Designing a minibinder for a MarR family regulator

A tryptophan, set among aromatic and aliphatic side chains on a helical surface, is the landmark of this site. The target is a bacterial DNA-binding transcriptional regulator of the MarR family, and the binder is a helical protein of 63 residues.

Target sequence: MPTPPPARDPLTPVEERFMRSLTRLLAVLPRKLDADLVRSTGISATDYFVLVHVSEAPEQRMRMSDLAAGAAMSMSGISRVIDRLQKAGLVRRDRSPDDGRGWDAVLTDVGLQELREAWVVHLASARTHIFDHVGELDLDAVADMFQRMADS

Starting binder: SESPSARFLRSLARAYVRASPAVKLLIFFLLLLSPAFQRFLRGDDDDEDVRAWREAFRIMFSQ

Co-folded model of the target and the binder:
Amino acid sequence: MPTPPPARDPLTPVEERFMRSLTRLLAVLPRKLDADLVRSTGISATDYFVLVHVSEAPEQRMRMSDLAAGAAMSMSGISRVIDRLQKAGLVRRDRSPDDGRGWDAVLTDVGLQELREAWVVHLASARTHIFDHVGELDLDAVADMFQRMADS
Amino acid sequence: SESPSARFLRSLARAYVRASPAVKLLIFFLLLLSPAFQRFLRGDDDDEDVRAWREAFRIMFSQ
Repeated sequence: MPTPPPARDPLTPVEERFMRSLTRLLAVLPRKLDADLVRSTGISATDYFVLVHVSEAPEQRMRMSDLAAGAAMSMSGISRVIDRLQKAGLVRRDRSPDDGRGWDAVLTDVGLQELREAWVVHLASARTHIFDHVGELDLDAVADMFQRMADS
Repeated sequence: SESPSARFLRSLARAYVRASPAVKLLIFFLLLLSPAFQRFLRGDDDDEDVRAWREAFRIMFSQ
């Protein structure tokens, strides 16, 4: 009969508080970053993710069906995202060169400029929600700790 | 030999594949904050870190 592993000490109250705080941060922080993005750009993080996909594609152009597949969205879902991006002037629809009945999404000059300018907003969001709160913590030591946890 | 930046970006892409929706969003924001992304948007395609950023994003996109 195999010997069970030795028991480990229960979490201390401080360790329990740490786990609760971490869990709350993971639940809340994505919404805070999303809210800042929506406030500054007028589009959701999901819509922004699709915009980045178009910007990375060759000639900053991608077939609607490829966007749907890559974003794990239905064709109707991706079509609604592209509608919103098009209304904001960030992309346009164009006929696919390889499929006479299909459509591509194409990044506009305005869309490219929006992506270039958004970095300032993303940086400000990270400052507001994370780095303004770290005080005098040794961030290198904290980062090393997180890396050890991830690699365990 | 891979730069520390490129290694970090690859590890984020692997983490993204199995992450919850909330963690996926956090990883996406990390990629948006990368100076490599800004250099990519300004046409600097020959940079090692830009190439690593693009590879990481393509892995994430295929998921």

All structures and binding effects here are computed rather than measured, and they may be mistaken. Each round applies substitutions to the incumbent, the best binder so far, and compares the result with it.

Round 1. Binder Q38 lies against the target's tryptophan, W119, and R42 grazes target R116, while V50 and I59 have no lasting contact. How does binding shift, if at all, with Q38G+R42F+V50D+I59R? Prediction: downward, so the starting design stays. The variant cannot be placed reliably on the target. Glycine removes the side chain beside W119 and may loosen helix 3, but any of the substitutions could be responsible.

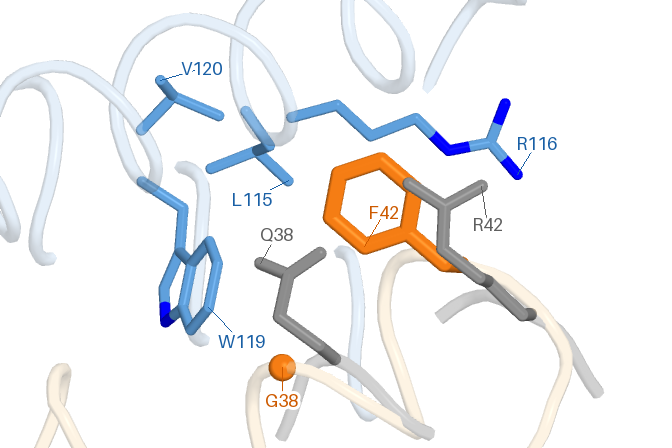
R42F and Q38G near target L115, R116, W119 and V120, with old side chains gray, new ones orange and target residues blue. Each close-up shows one of several predicted models, with close polar atoms joined by dashes; the text goes by what most predictions agree on, which may be fewer bonds.

Round 2. Binder F57, in helix 4, covers target F49, V52, H53 and E56. Is binding gained or reduced with F57H? Prediction: reduced, and the substitution is dropped. No dependable bound structure emerges. Histidine's smaller, more polar ring probably covers this partly hydrophobic patch less well.

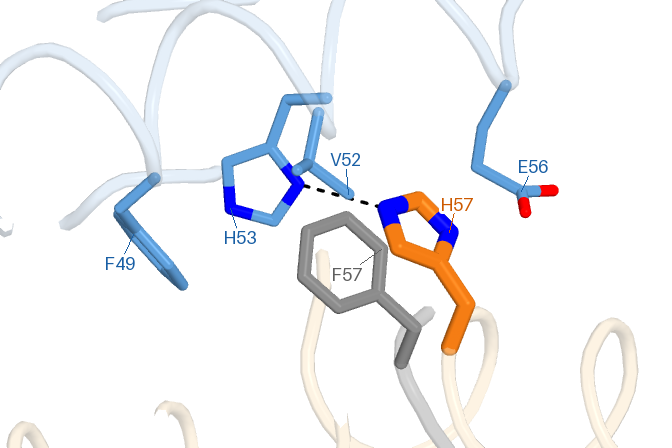
F57H beside target F49, V52, H53 and E56.

Round 3. Binder F29 touches target L33 and H122, binder Q38 meets target W119, and binder F61 rests on target H53, M62, L67 and G70. Is F29M+Q38E+F61A deleterious to binding? Prediction: no, it is advantageous, and this becomes the incumbent. M29 keeps the old contacts, reaches target L37 and forms a backbone hydrogen bond with H122. E38 stays against W119, which now also engages binder S34 and F37, while A61 only brushes the target. Flexible methionine may let helix 2 settle better, though credit belongs to the whole set.

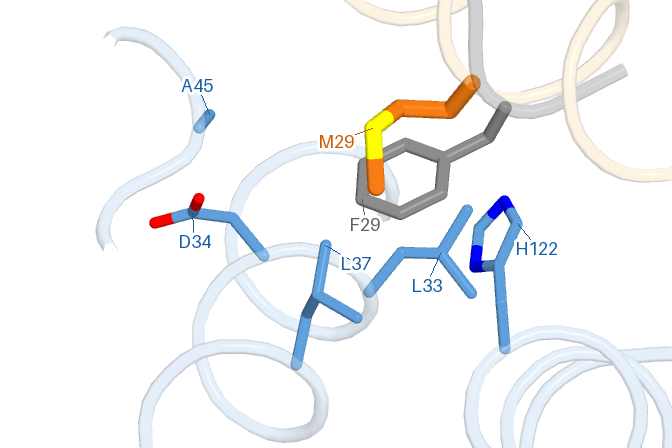
F29M among target L33, D34, L37, A45 and H122.

Round 4. Binder L9, in helix 1, is off the interface, F37 sits against target V52 and W119, and F57 spans the patch around target H53. What is the call on L9V+F37H+F57Y: keep, cut or indifferent? Prediction: cut; binding worsens sharply. The binder's position becomes uncertain. Two interface rings turn more polar together, which could make them costlier to bury, but their effects cannot be separated here.

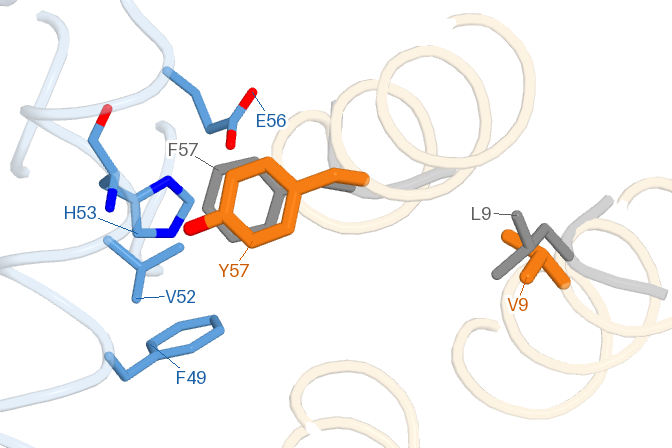
F57Y and L9V, shown with target F49, V52, H53 and E56.

Round 5. Binder L25, in helix 2, touches target P30, while F37 and F57 flank target V52. Which way does binding move with L25P+F37H+F57Y? Prediction: far downward, and the incumbent stands. Again no trustworthy complex forms. Proline can disturb a helix, but the pair shared with round 4, F37H+F57Y, is an equally reasonable suspect.

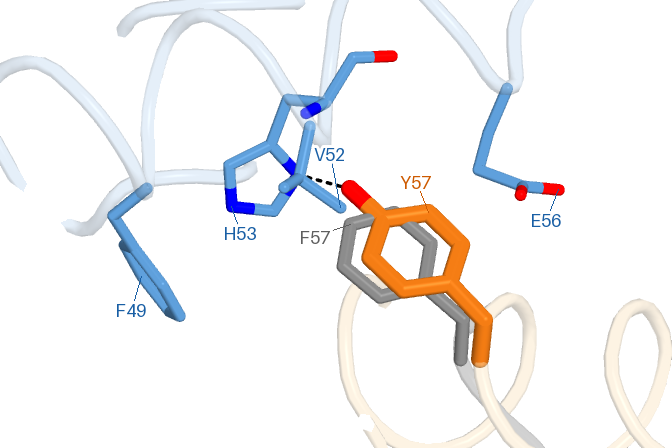
F57Y next to target F49, V52, H53 and E56.

Round 6. Besides the contacts of binder L25 with target P30 and binder F37 with target V52 and W119, binder R54 holds target E56 by a salt bridge and a hydrogen bond to its backbone. Is binding gained or reduced with L25F+F37D+R54K? Prediction: greatly reduced, so the set is discarded. The docking is unreliable. Lysine preserves the positive charge, whereas aspartate puts a charge where a hydrophobic ring sat, making F37D the likeliest cause.

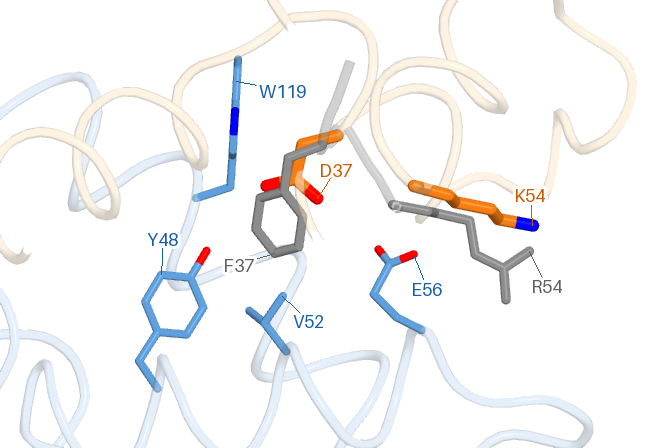
F37D and R54K with target Y48, V52, E56 and W119.

Round 7. Binder F37 bridges target V52 and W119. Is F37H alone deleterious to binding? Prediction: yes, deleterious, and phenylalanine stays. H37 keeps both contacts and adds a hydrogen bond to target Y48, while binder R58 loses touch with target E56. In this setting, the new bond may not repay the cost of burying a polar ring.

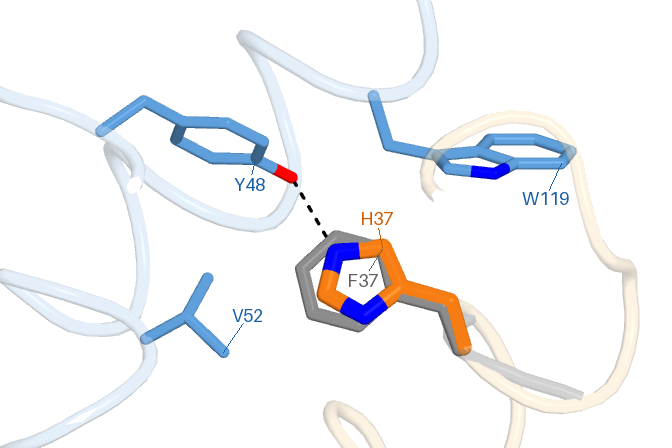
F37H among target Y48, V52 and W119.

Round 8. Binder L33 lies against target H122 and A126. Binder L25, F37 and R42 meet target P30, the V52 and W119 pair, and the edge of R116, respectively. Keep, cut or indifferent on L25E+L33G+F37Q+R42G? Prediction: cut; binding falls steeply. No clear binding arrangement remains. Losing three hydrophobic side chains while adding two glycines plausibly undermines both the interface and the helices.

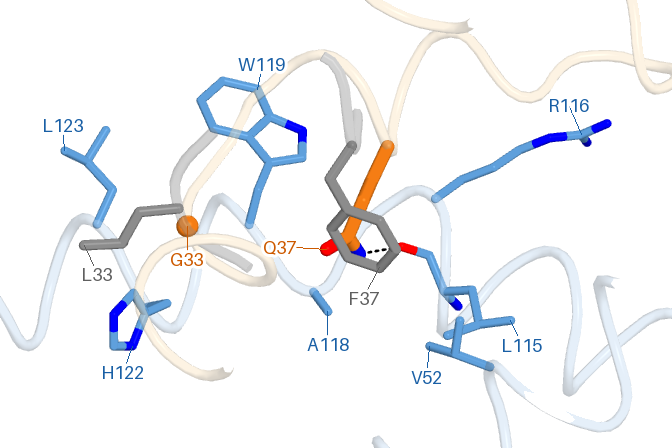
F37Q and L33G near target V52, L115, R116, W119, H122 and L123.

Round 9. Binder L25 touches target P30, F40 leans on target S55 and E56, D46 sits in a loop without steady contact, and F57 covers target F49, V52, H53 and E56. How does binding shift with L25P+F40R+D46G+F57Y? Prediction: upward, and all four are carried forward. R40 forms a salt bridge with target E56, and Y57 hydrogen-bonds to target H53. P25 merely skims target F49, which binder M29 and L32 now contact. Matching polar target residues with polar partners probably helps. Evidently L25P and F57Y, both present in round 5, can be accommodated in different company.

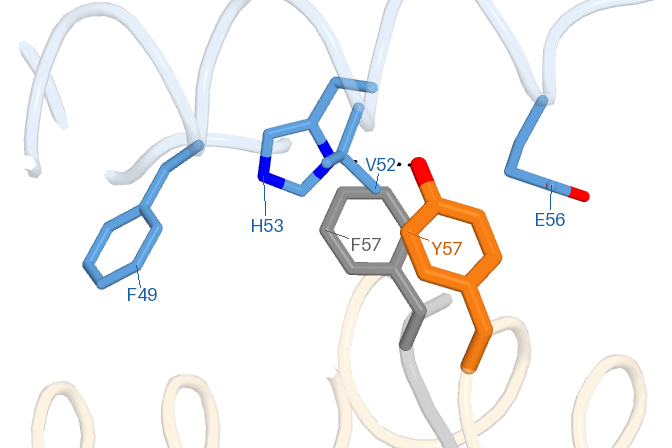
F57Y alongside target F49, V52, H53 and E56.

Round 10. Binder L33 meets target H122 and A126, and binder E38 meets target W119. Binder L41 nestles against target L115 and R116, with a backbone hydrogen bond to the latter, and A61 grazes target H53 and G70. Is binding gained or reduced with L33Q+E38M+L41S+A61S? Prediction: much reduced, leaving the incumbent in place. The complex is poorly defined. Trading both leucines for polar residues likely strips away useful hydrophobic contact.

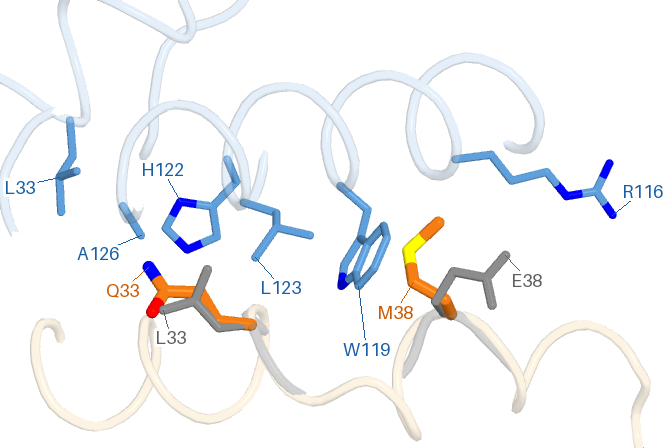
L33Q and E38M, with the variant overlaid on the earlier design's pose, near target L33, R116, W119, H122, L123 and A126.

Round 11. Binder L31, in helix 2, has no steady contact with the target. Is L31F deleterious to binding? Prediction: no, it is advantageous, and it joins the incumbent. F31 also stays clear of the target, although binder L26 now touches target P30. The contacts do little to explain the gain; the larger ring may steady the binder's own fold.

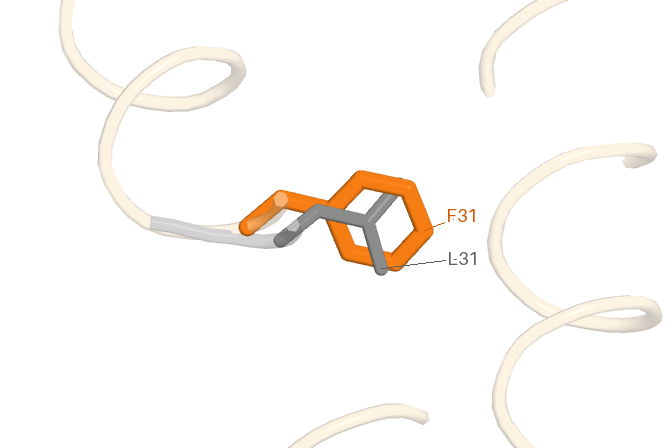
L31F, with no target residue near enough to draw.

Round 12. Binder L33 still faces target H122 and A126, with E38 at target W119 and A61 at the fringe by target H53 and G70. What is the call on L33Y+E38F+A61L? Prediction: cut; binding worsens greatly. The variant finds no convincing placement. Every new side chain is larger, so crowding is plausible, perhaps where tyrosine replaces leucine.

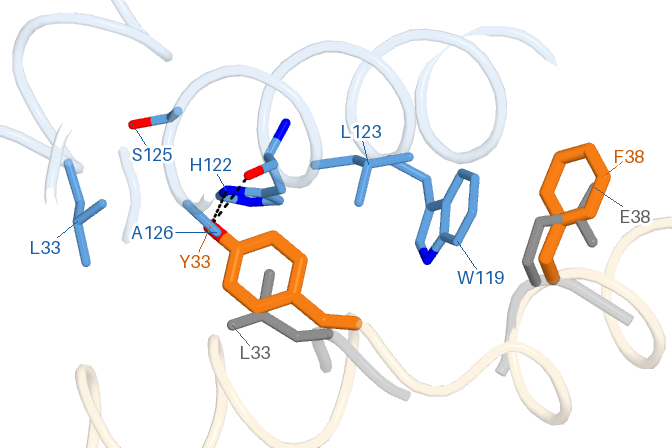
L33Y and E38F near target L33, W119, H122, L123, S125 and A126.

Round 13. Binder F37 still sits between target V52 and W119. How does binding shift with F37H on this incumbent? Prediction: it hardly shifts, and the incumbent is retained. H37 hydrogen-bonds to target Y48 and keeps W119 but leaves V52, which binder F28 picks up. Binder R40 gains a hydrogen bond to target S55, while L41 loses its bond to target R116. These exchanges may cancel. Compared with round 7, the cost of histidine appears to depend on the surrounding design.

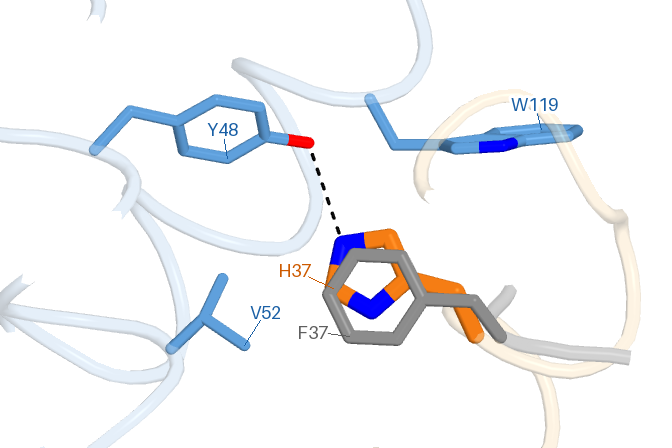
F37H with target Y48, V52 and W119.

Round 14. Binder L9, K24 and E55, in helices 1, 2 and 4, all lack lasting target contact. Is binding gained or reduced with L9V+K24R+E55R? Prediction: gained, making this the incumbent. The new residues also stay off the interface, but binder F37 now reaches target Y48. An indirect effect through helix packing or overall charge is possible, though the contacts do not settle it.

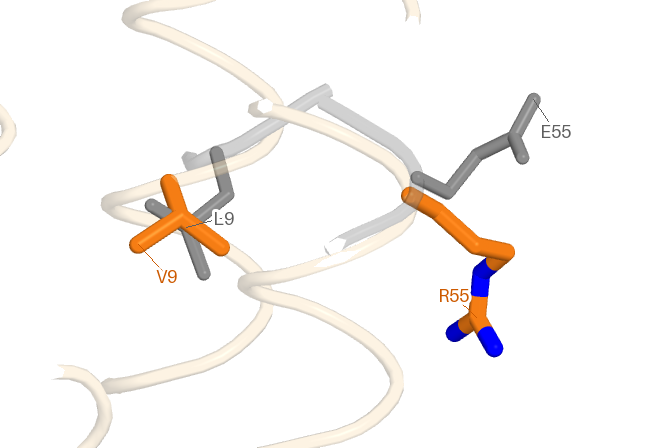
L9V and E55R, with no target residue close enough to show.

Round 15. Binder L32 fits against target Y48, F49 and V52 and makes a backbone hydrogen bond with W119. Binder R40 and R54 each form a salt bridge with target E56. Is L32F+R40K+R54Q deleterious to binding? Prediction: yes, severely, and it is rejected. F32 keeps leucine's contacts and K40 keeps a salt bridge, but Q54 offers E56 only a hydrogen bond. Binder M29, S34 and F37 lose their links to target F49, W119 and Y48, respectively. The bulkier ring may displace its neighbors, and the lost charge may add to the damage.

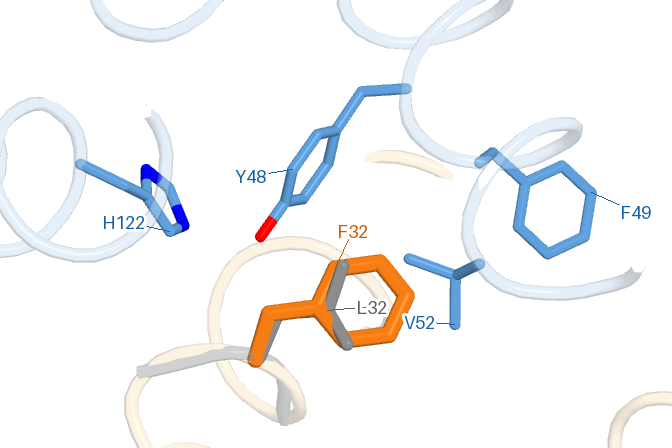
L32F against target Y48, F49, V52 and H122.

Round 16. Binder L33 contacts target H122 and A126, while binder F37 contacts target Y48, V52 and W119. Binder L41 and R42 lie by target R116, with L41 also on L115. Keep, cut or indifferent on L33N+F37L+L41I+R42V? Prediction: cut; binding drops heavily. No bound structure is credible. Asparagine removes a hydrophobic contact, leucine gives up an aromatic face, and beta-branched isoleucine and valine suit helices less well. Any of these could contribute.

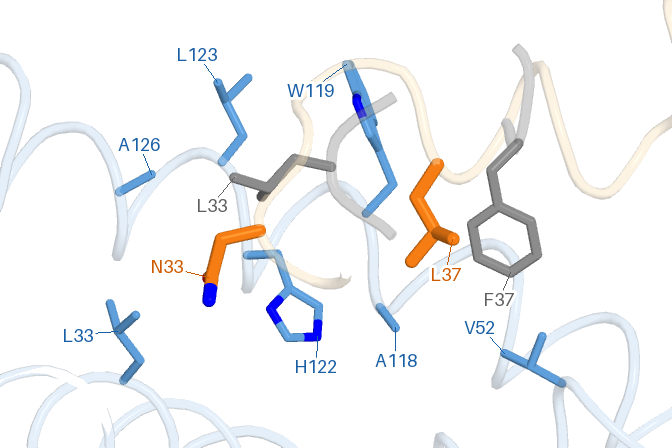
L33N and F37L near target L33, V52, W119, H122, L123 and A126.

Round 17. Binder P25 skims target F49, and M29 lies among target L33, A45, F49 and H122. Binder E38 touches target W119, and Y57 hydrogen-bonds to target H53. How does binding shift with P25Q+M29F+E38Q+Y57F? Prediction: downward, so the incumbent holds. Q25 rests on F49, F29 adds target D34, and Q38 remains at W119. F57 gains target V52 but cannot hydrogen-bond to H53, and binder F37 loses target Y48. Those losses may outweigh the added contact, though no substitution is isolated.

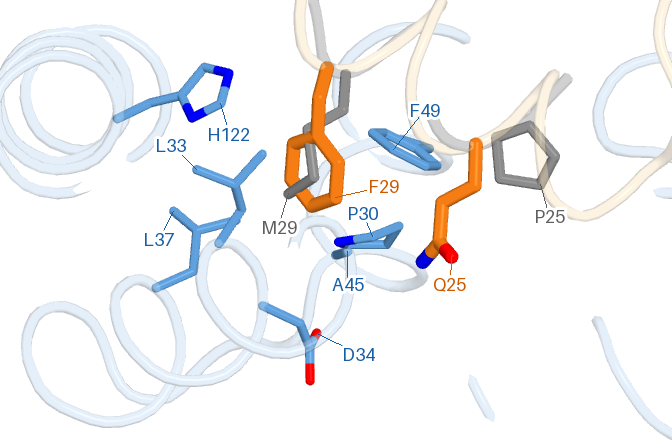
M29F and P25Q near target P30, L33, D34, L37, A45, F49 and H122.

The best design overall comes from round 14 and carries the substitutions of rounds 3, 9, 11 and 14. It is predicted to bind far better than the start, with a confidently modelled interface.

Final binder: SESPSARFVRSLARAYVRASPAVRPLIFMLFLLSPAFERRLRGDDGDEDVRAWRRAYRIMASQ

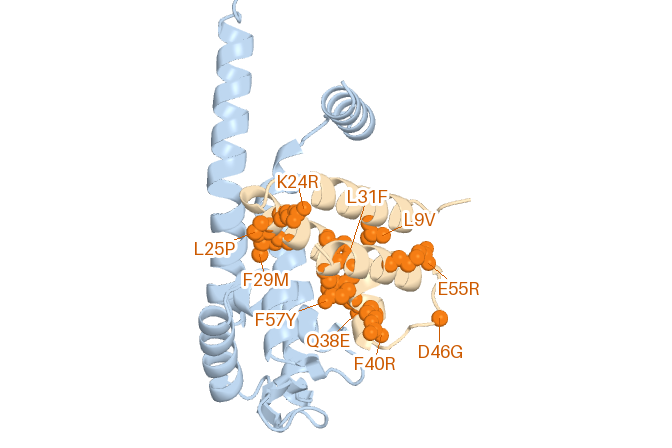
The final complex, with the target pale blue, the binder pale orange and side chains that differ from the start as orange spheres.

What does this target want from a binder? The predictions favor a hydrophobic center built on binder helices 2 and 3. That means flexible methionine at 29 between target L33, F49 and H122, leucine at 32 against target Y48, F49 and V52, and leucines at 33 and 41 facing target H122 and L115. Position 37 favors an aromatic ring beside target W119, with phenylalanine preferred and histidine at best neutral. At the polar edge, they favor arginines at 40 and 54 for target E56 and tyrosine at 57 for target H53. The large ring at 61 appears dispensable, and positions off the interface, such as 31, can help.

The predictions disfavor histidine at 57, and sets that put charged or nonaromatic residues at 37, replace the leucines at 32, 33 or 41, or remove the charge at 54. Most of these preferences come from combined substitutions, so they are less certain for any single position.